# Editing a minibinder against a DUF5063 protein

The target is a DUF5063 domain-containing protein from Terriglobia.

Target sequence: MEKKEDVWEFEKLEQQLHSFLDEMSELSRKKPNDPVNKFKLKFVNTTLDKLNRLLADYRPFEDFQQFDVDTLPSNSDVVLILAQYIAAGHRFRTDNTAEDDEDNWCWIVRGKTSDLIAGDPDAFKYSSEKNK

Starting minibinder, the first template: DDDDDDALDEAYLKHRLLAYKARFKNITLRRDGNGFTITLIAAGDGLTVTYTLTLDADDMNNREAYEYLNDQVFEIRREFRELRRANR

Folding the sequences together gives this model.
Amino acid sequence: MEKKEDVWEFEKLEQQLHSFLDEMSELSRKKPNDPVNKFKLKFVNTTLDKLNRLLADYRPFEDFQQFDVDTLPSNSDVVLILAQYIAAGHRFRTDNTAEDDEDNWCWIVRGKTSDLIAGDPDAFKYSSEKNK
Amino acid sequence: DDDDDDALDEAYLKHRLLAYKARFKNITLRRDGNGFTITLIAAGDGLTVTYTLTLDADDMNNREAYEYLNDQVFEIRREFRELRRANR
């Protein structure tokens, strides 16, 4: 990461991504083959667009940019893609954080451990069971 | 930077508190009127200390809460280390 604003942006997008997967997983469990709601898909696309730029080489797909809002994917298709972005985001966090000399897990900014607390990457591993 | 339009939000705060989970015995988040109360329990070397942080939705958005929590957690951890040293 090049600046501390990128850290805040990543953590905001990470939280949004987890929230989308929570919601979409519930919908997909009930009605996996139904088309996703167009309004929800537009918000998902906004988050994915920002993540594609921020994740760069960590992107889960070379050829995927965003969902087509005019042909609407199924709920299960959206869940599949969100899960891959969550895994990619976790790898990004793991590679861009390190423990400092005082047992703080911190973000690496401009190649150097910063004063921005990141937390142990394993604490951010997505788990749907925490929603129940 | 109010351009993010991120009013103080429980879901975001729960996510952010995961960053501190391994460094405290317990962390709780409670909605409290027009804001939130965060309780952090530090334990080590036979000592247990409870620290309380109050977030007011009139005073900060999610980004400002992130910066505040970051600073406060560093301070709390430093103070608890000094307390453990003094208790030796």

All structures and outcomes here are computed predictions, and none has been checked by experiment.

## 1. Position 9

The binder's Asp9 lies in a loop, with no steady target contact. What comes of changing aspartate 9 to histidine?

The edit is expected to enhance affinity, and this mutant becomes the template. His9 makes no steady contact either, so the contacts do not explain the gain.

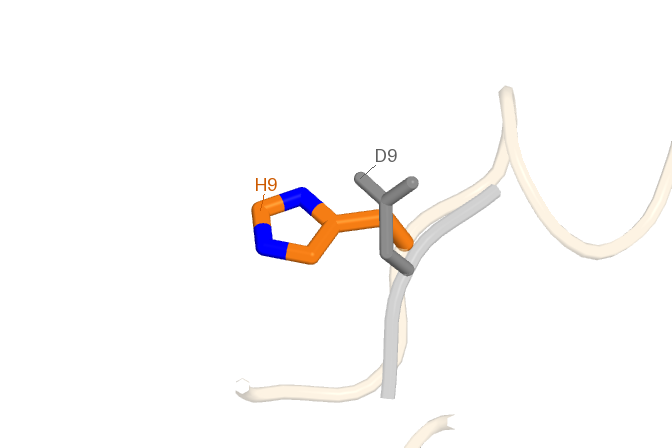
Aspartate 9 to histidine, with the old side chain gray and the new one orange; target residues, blue in these close-ups, are too distant to appear. Here and below, any dashes link polar atoms that lie close in one sampled model; the discussion ignores those that don't recur across predictions.

## 2. Position 62

Asn62, in the binder's third helix, grazes the target's Trp8. How does asparagine 62 to glutamate fare?

Predicted binding is weaker, so the template stays. Glu62 rests against Trp8 and forms a salt bridge with the target's Lys12, but the binder's Tyr12 loses contact with target Gln15. That loss may outweigh the new charge pair.

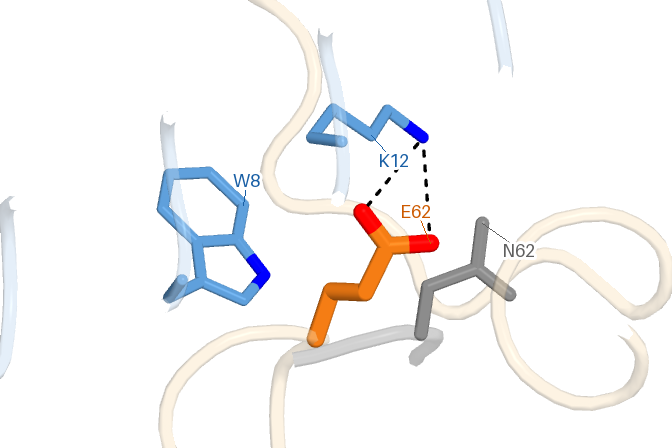
Asparagine 62 to glutamate, beside target Trp8 and Lys12.

## 3. Position 77

The binder's Arg77, in helix 3, forms a salt bridge with target Asp103 and hydrogen-bonds to its backbone and to Asn104. What does arginine 77 to leucine do?

The calculation disfavors it, and it is dropped. Leu77 only brushes Asn104, and the binder's Arg23 loses its salt bridges to target Glu99 and Asp103. This acidic strand probably needs a charged hydrogen-bond donor, which leucine cannot supply.

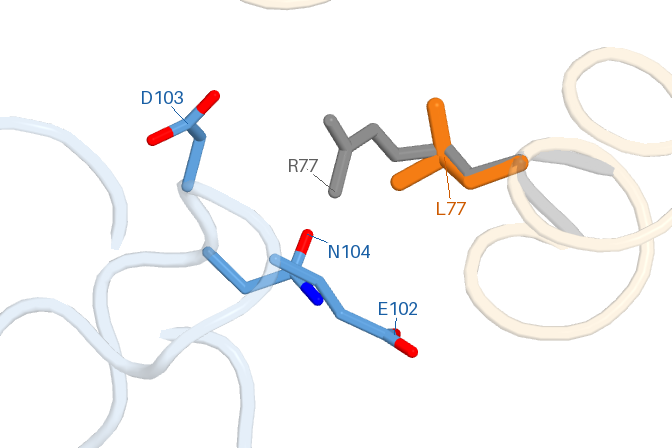
Arginine 77 to leucine, with target Glu102, Asp103 and Asn104.

## 4. Position 18

Leu18, in the binder's second helix, lies against the target's Phe124. Does leucine 18 to isoleucine matter?

Predicted binding is about the same, and the template keeps leucine. Ile18 touches Phe124 and neighboring Ala123, suggesting that either hydrophobic shape suits this spot.

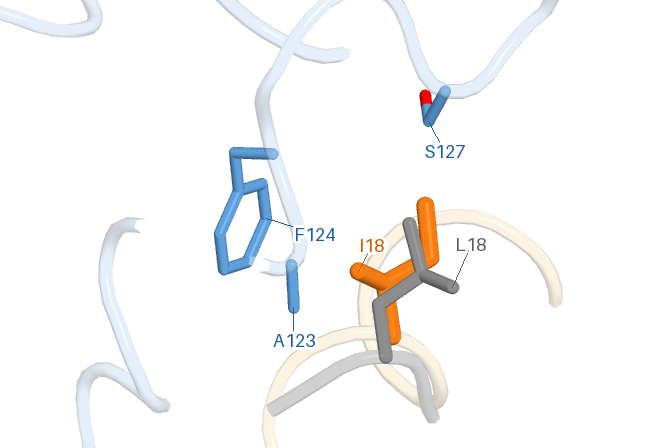
Leucine 18 to isoleucine, near target Ala123 and Phe124.

## 5. Position 66

The binder's Tyr66, in helix 3, leans on target Trp8. What follows from tyrosine 66 to valine?

The edit is predicted to be harmless, though it is not adopted. Val66 still reaches Trp8, so a ring seems unnecessary here. The binder's Tyr12 trades its packing against target Trp8 and Gln15 for contact with Glu11 and a hydrogen bond to the Trp8 backbone.

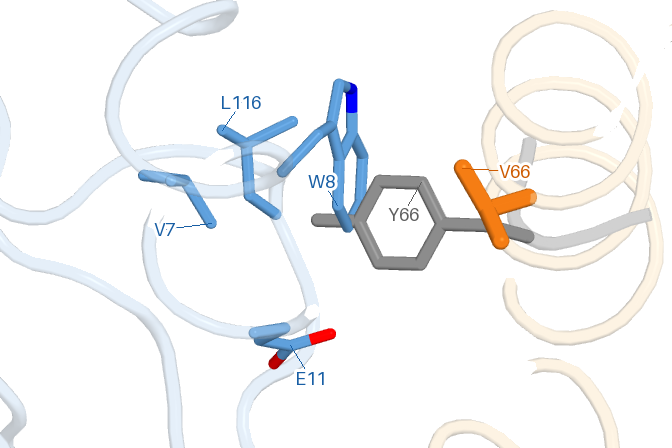
Tyrosine 66 to valine, among target Val7, Trp8, Glu11 and Leu116.

## 6. Position 74

Phe74, in the binder's helix 3, covers target Asn104, Asp115 and Ile117. What is the effect of phenylalanine 74 to arginine?

Expected affinity hardly moves, and the template stands. Arg74 keeps the Asp115 and Ile117 contacts and forms salt bridges with target Asp100 and Glu102. These may merely compensate for the lost aromatic packing.

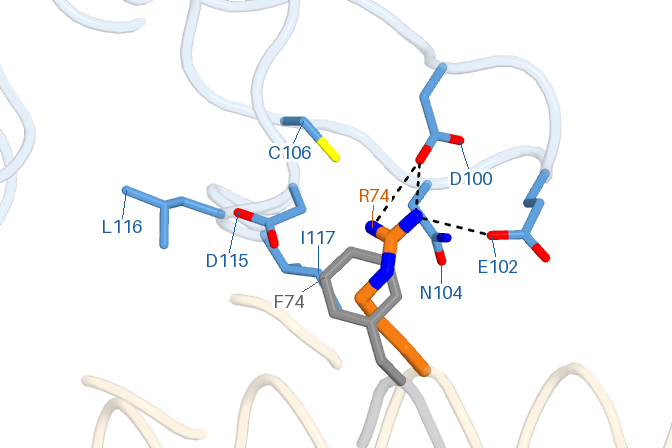
Phenylalanine 74 to arginine, with target Asp100, Glu102, Asn104, Asp115 and Ile117.

## 7. Position 12

The binder's Tyr12, in helix 2, sits against target Trp8 and Gln15. How does tyrosine 12 to phenylalanine compare?

This edit is predicted to strengthen binding and joins His9 in the template. Phe12 keeps the same partners, while the binder's Tyr66 gains contact with target Glu11. The ring may settle more easily without a hydroxyl to accommodate.

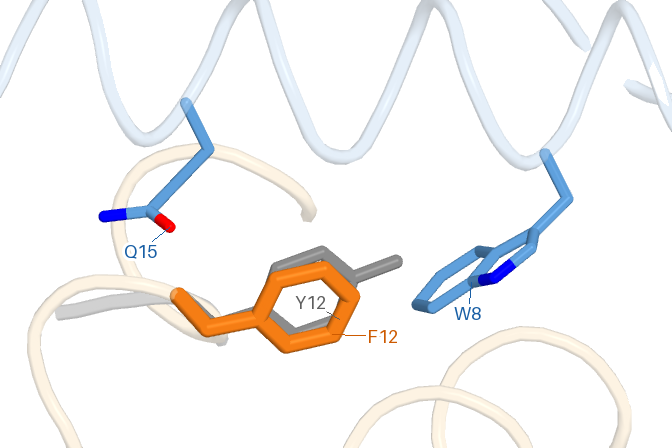
Tyrosine 12 to phenylalanine, beside target Trp8 and Gln15.

## 8. Positions 19, 20 and 66

In the binder's helix 2, Ala19 touches target Phe124 and Tyr20 touches Ile117; binder Tyr66 meets target Trp8 and Glu11. What happens with alanine 19 to serine, tyrosine 20 to phenylalanine and tyrosine 66 to arginine together?

The combination is expected to reduce affinity and is set aside. Ser19 exchanges Phe124 for a hydrogen bond to the target's Ala118 backbone, Phe20 stays on Ile117, and Arg66 adds a salt bridge to Glu11. The binder's Phe12 loses target Gln15. The new polar contacts may not repay the lost packing, but no single edit can be blamed.

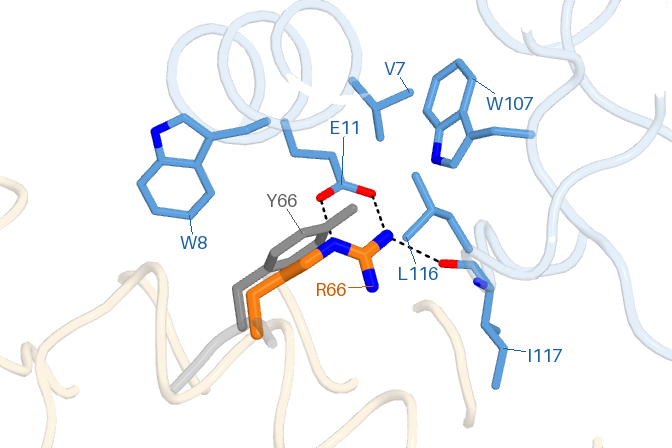
Tyrosine 66 to arginine, with target Trp8, Glu11, Leu116 and Ile117.

## 9. Position 62

The binder's Asn62 still skims target Trp8. How does asparagine 62 to glutamate fare now that the template carries Phe12?

Predicted binding is essentially unchanged, so asparagine stays. Glu62 again pairs with target Lys12, and this time the binder's residue 12 keeps its contact with target Gln15. That may explain the milder result; on neither template does the salt bridge bring a net gain.

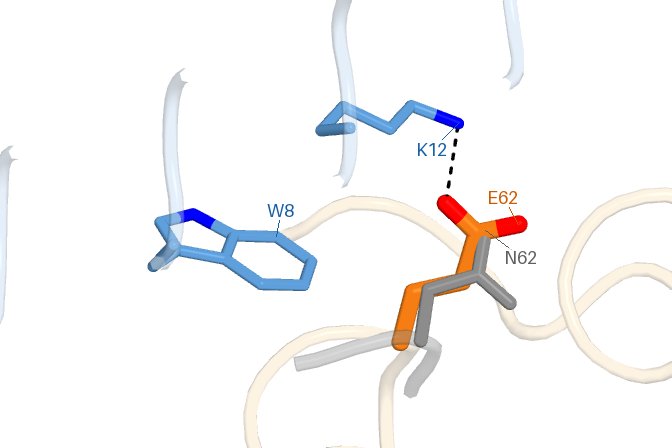
Asparagine 62 to glutamate, near target Trp8 and Lys12.

## 10. Position 12

The binder's Phe12 spans target Trp8 and Gln15. What results from phenylalanine 12 to threonine?

Predicted binding is much weaker, and the template retains phenylalanine. Thr12 loses Trp8 and scarcely reaches Gln15. A small polar side chain probably cannot cover the surface that a ring does.

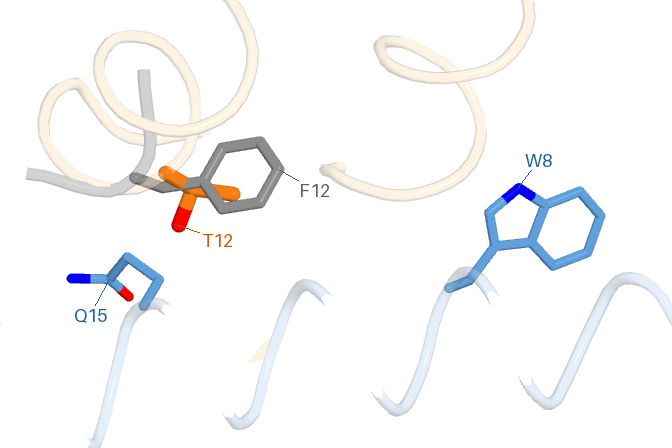
Phenylalanine 12 to threonine, facing target Trp8 and Gln15.

## 11. Positions 9, 19 and 63

The binder's His9 brushes target Gln15, and its Ala19 touches Phe124. Its Arg63, in helix 3, pairs with target Glu5 and rests on Trp8. What do histidine 9 to tyrosine, alanine 19 to lysine and arginine 63 to glutamate do together?

They are predicted to be very harmful and are discarded. Tyr9 has no steady partner, and Glu63 loses the Glu5 salt bridge. Lys19 pairs with target Glu14 but approaches the like-charged Arg93, while binder His15 loses its hydrogen bond to Glu14 and binder Leu18 leaves Phe124. Crowding and mismatched charge could both contribute.

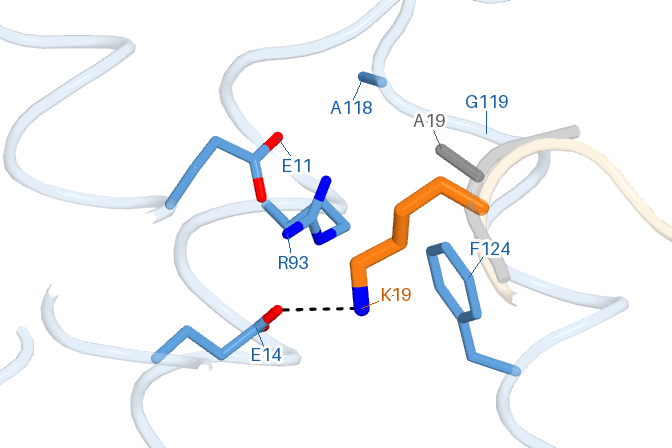
Alanine 19 to lysine, with target Glu14, Arg93 and Phe124.

## 12. Positions 18, 23 and 70

The binder's Leu18 contacts target Phe124, and its Arg23, also in helix 2, pairs with Glu99 and Asp103. Its Asn70, in helix 3, hydrogen-bonds to the backbone of target Asp115 and Ile117. How about leucine 18 to methionine, arginine 23 to lysine and asparagine 70 to valine?

This mutant is strongly disfavored by the calculation and goes no further. Met18 keeps Phe124, but Lys23 lacks the salt bridges, and Val70 touches Ile117 without hydrogen bonding. Binder Val73 and Phe74 also lose contacts. The missing polar anchors are plausible causes, though their shares cannot be separated.

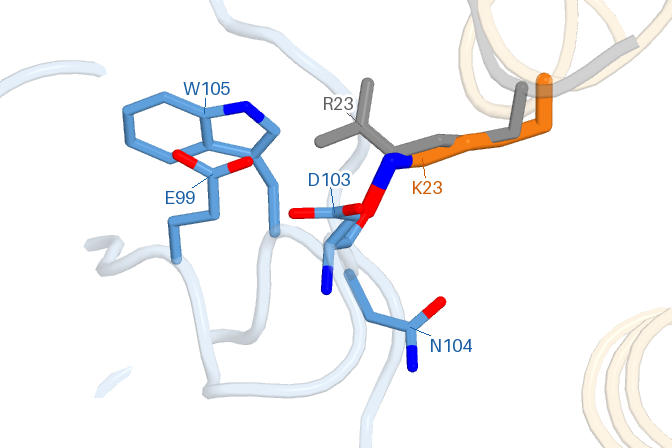
Arginine 23 to lysine, with target Glu99, Asp103 and Asn104.

## 13. Position 19

The binder's Ala19 sets its methyl group against target Phe124. What does alanine 19 to glutamine do alone?

It is predicted to weaken binding, so alanine remains. Gln19 touches Phe124, but the binder's Leu18 no longer does. Lysine at 19 came with the same loss, suggesting little room for a long side chain.

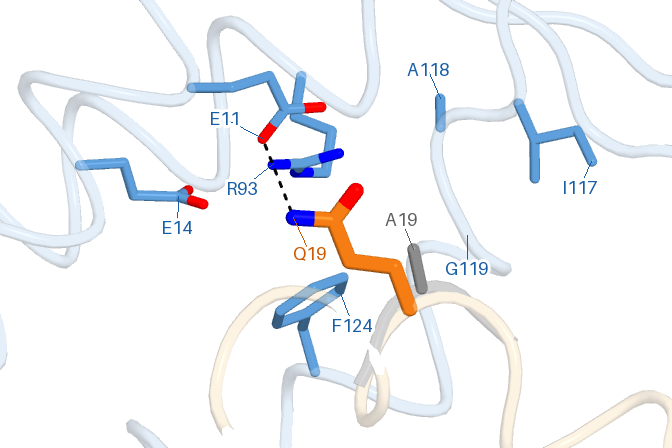
Alanine 19 to glutamine, near target Glu14, Arg93 and Phe124.

## 14. Position 78

Arg78, in the binder's helix 3, forms a salt bridge with target Glu102. Does arginine 78 to lysine make a difference?

The calculation is largely indifferent, and the template is unchanged. Lys78 has no steady contact, so this salt bridge appears dispensable, perhaps because the binder's Arg81 also reaches Glu102.

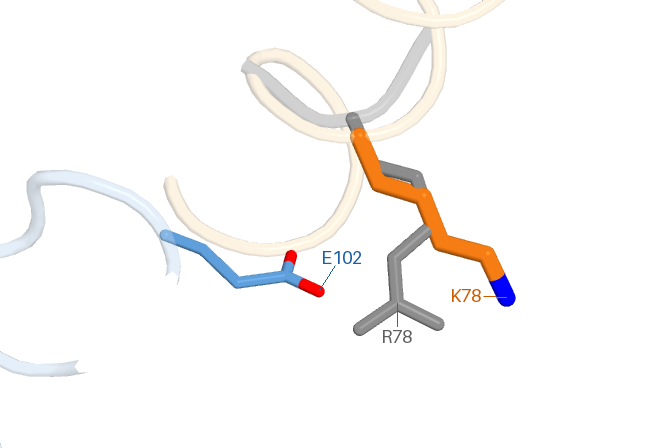
Arginine 78 to lysine, beside target Glu102.

## 15. Positions 1, 59 and 74

The binder's loop residues Asp1 and Asp59 have no steady target partners, while its Phe74 covers target Asn104, Asp115 and Ile117. What comes of aspartate 1 to serine, aspartate 59 to glutamate and phenylalanine 74 to arginine?

The calculation favors this mutant, and all three edits enter the template. Arg74 again pairs with target Asp100 and Glu102, while Ser1 and Glu59 make no steady contact. Since Arg74 alone was neutral on an earlier template, the contacts do not settle where the gain comes from.

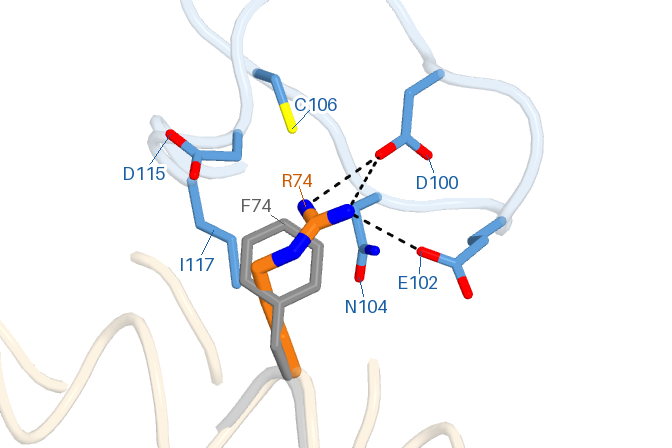
Phenylalanine 74 to arginine, among target Asp100, Glu102, Asp115 and Ile117.

## 16. Positions 18, 62 and 77

The binder's Leu18 touches target Phe124, its Asn62 grazes Trp8, and its Arg77 bonds with Glu102, Asp103 and Asn104. How do leucine 18 to glutamate, asparagine 62 to histidine and arginine 77 to lysine fare?

Together they are expected to reduce affinity, and none is kept. Glu18 still meets Phe124, and His62 touches target Lys12. Lys77 loses the Asp103 salt bridge and the Glu102 backbone bond, and binder Phe12 slips off target Trp8. Lysine's smaller hydrogen-bonding group may contribute, as may a charge beside Phe124.

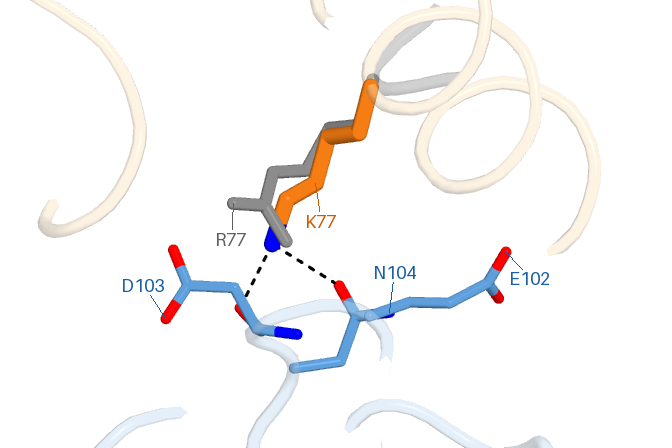
Arginine 77 to lysine, with target Glu102, Asp103 and Asn104.

## 17. Positions 12, 15 and 63

The binder's Phe12 covers target Trp8 and Gln15, and its Arg63 meets Glu5 and Trp8. Its His15, in helix 2, hydrogen-bonds to target Glu14 and touches Gln15, His18 and Phe124. What follows from phenylalanine 12 to alanine, histidine 15 to glutamate and arginine 63 to aspartate?

The mutant is predicted to weaken binding greatly, leaving the template in place. Ala12 and Asp63 make only glancing contacts, and Glu15 puts a negative charge near target Glu14. Lost packing and repulsion probably combine.

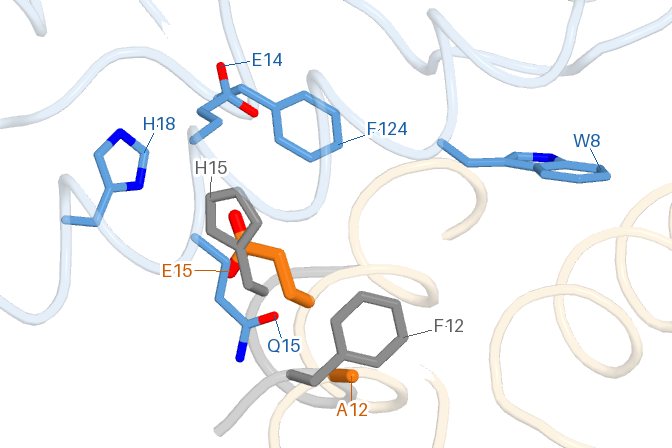
Histidine 15 to glutamate and phenylalanine 12 to alanine, with target Trp8, Glu14, Gln15, His18 and Phe124.

## What this target wants

The best design is mutant 15, carrying Ser1, His9, Phe12, Glu59 and Arg74. Its predicted binding is much stronger than that of the starting design, and its interface is modelled with confidence.

Final sequence: SDDDDDALHEAFLKHRLLAYKARFKNITLRRDGNGFTITLIAAGDGLTVTYTLTLDADEMNNREAYEYLNDQVREIRREFRELRRANR

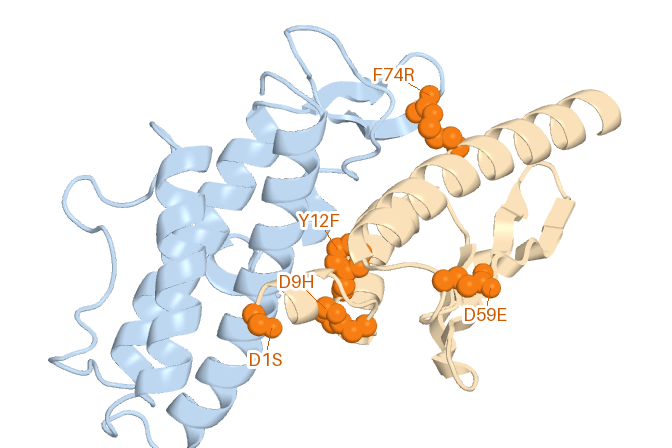
The final complex, with the target pale blue, the binder pale orange and side chains changed from the start as orange spheres.

The predictions favor a ring at binder position 12, against target Trp8 and Gln15, with phenylalanine ahead of tyrosine. Beside target Phe124, they favor a small alanine at 19 and accept leucine or isoleucine at 18. Along the target's acidic strand, they favor arginine at 77, while 74 takes arginine or phenylalanine.

The binder's His15, Arg23, Arg63 and Asn70 also look worth keeping for their hydrogen bonds and salt bridges, although they were changed only in combinations. Its Arg16, Tyr20 and Val73 help hold target Ile117, but none was tested alone. Positions 66 and 78 appear more forgiving.

The calculations argue against shrinking residue 12, lengthening residue 19 or removing the charge at 77, and more tentatively against acids facing target Glu5 and Glu14. An added salt bridge alone is no assurance of stronger predicted binding, especially when existing packing is disturbed.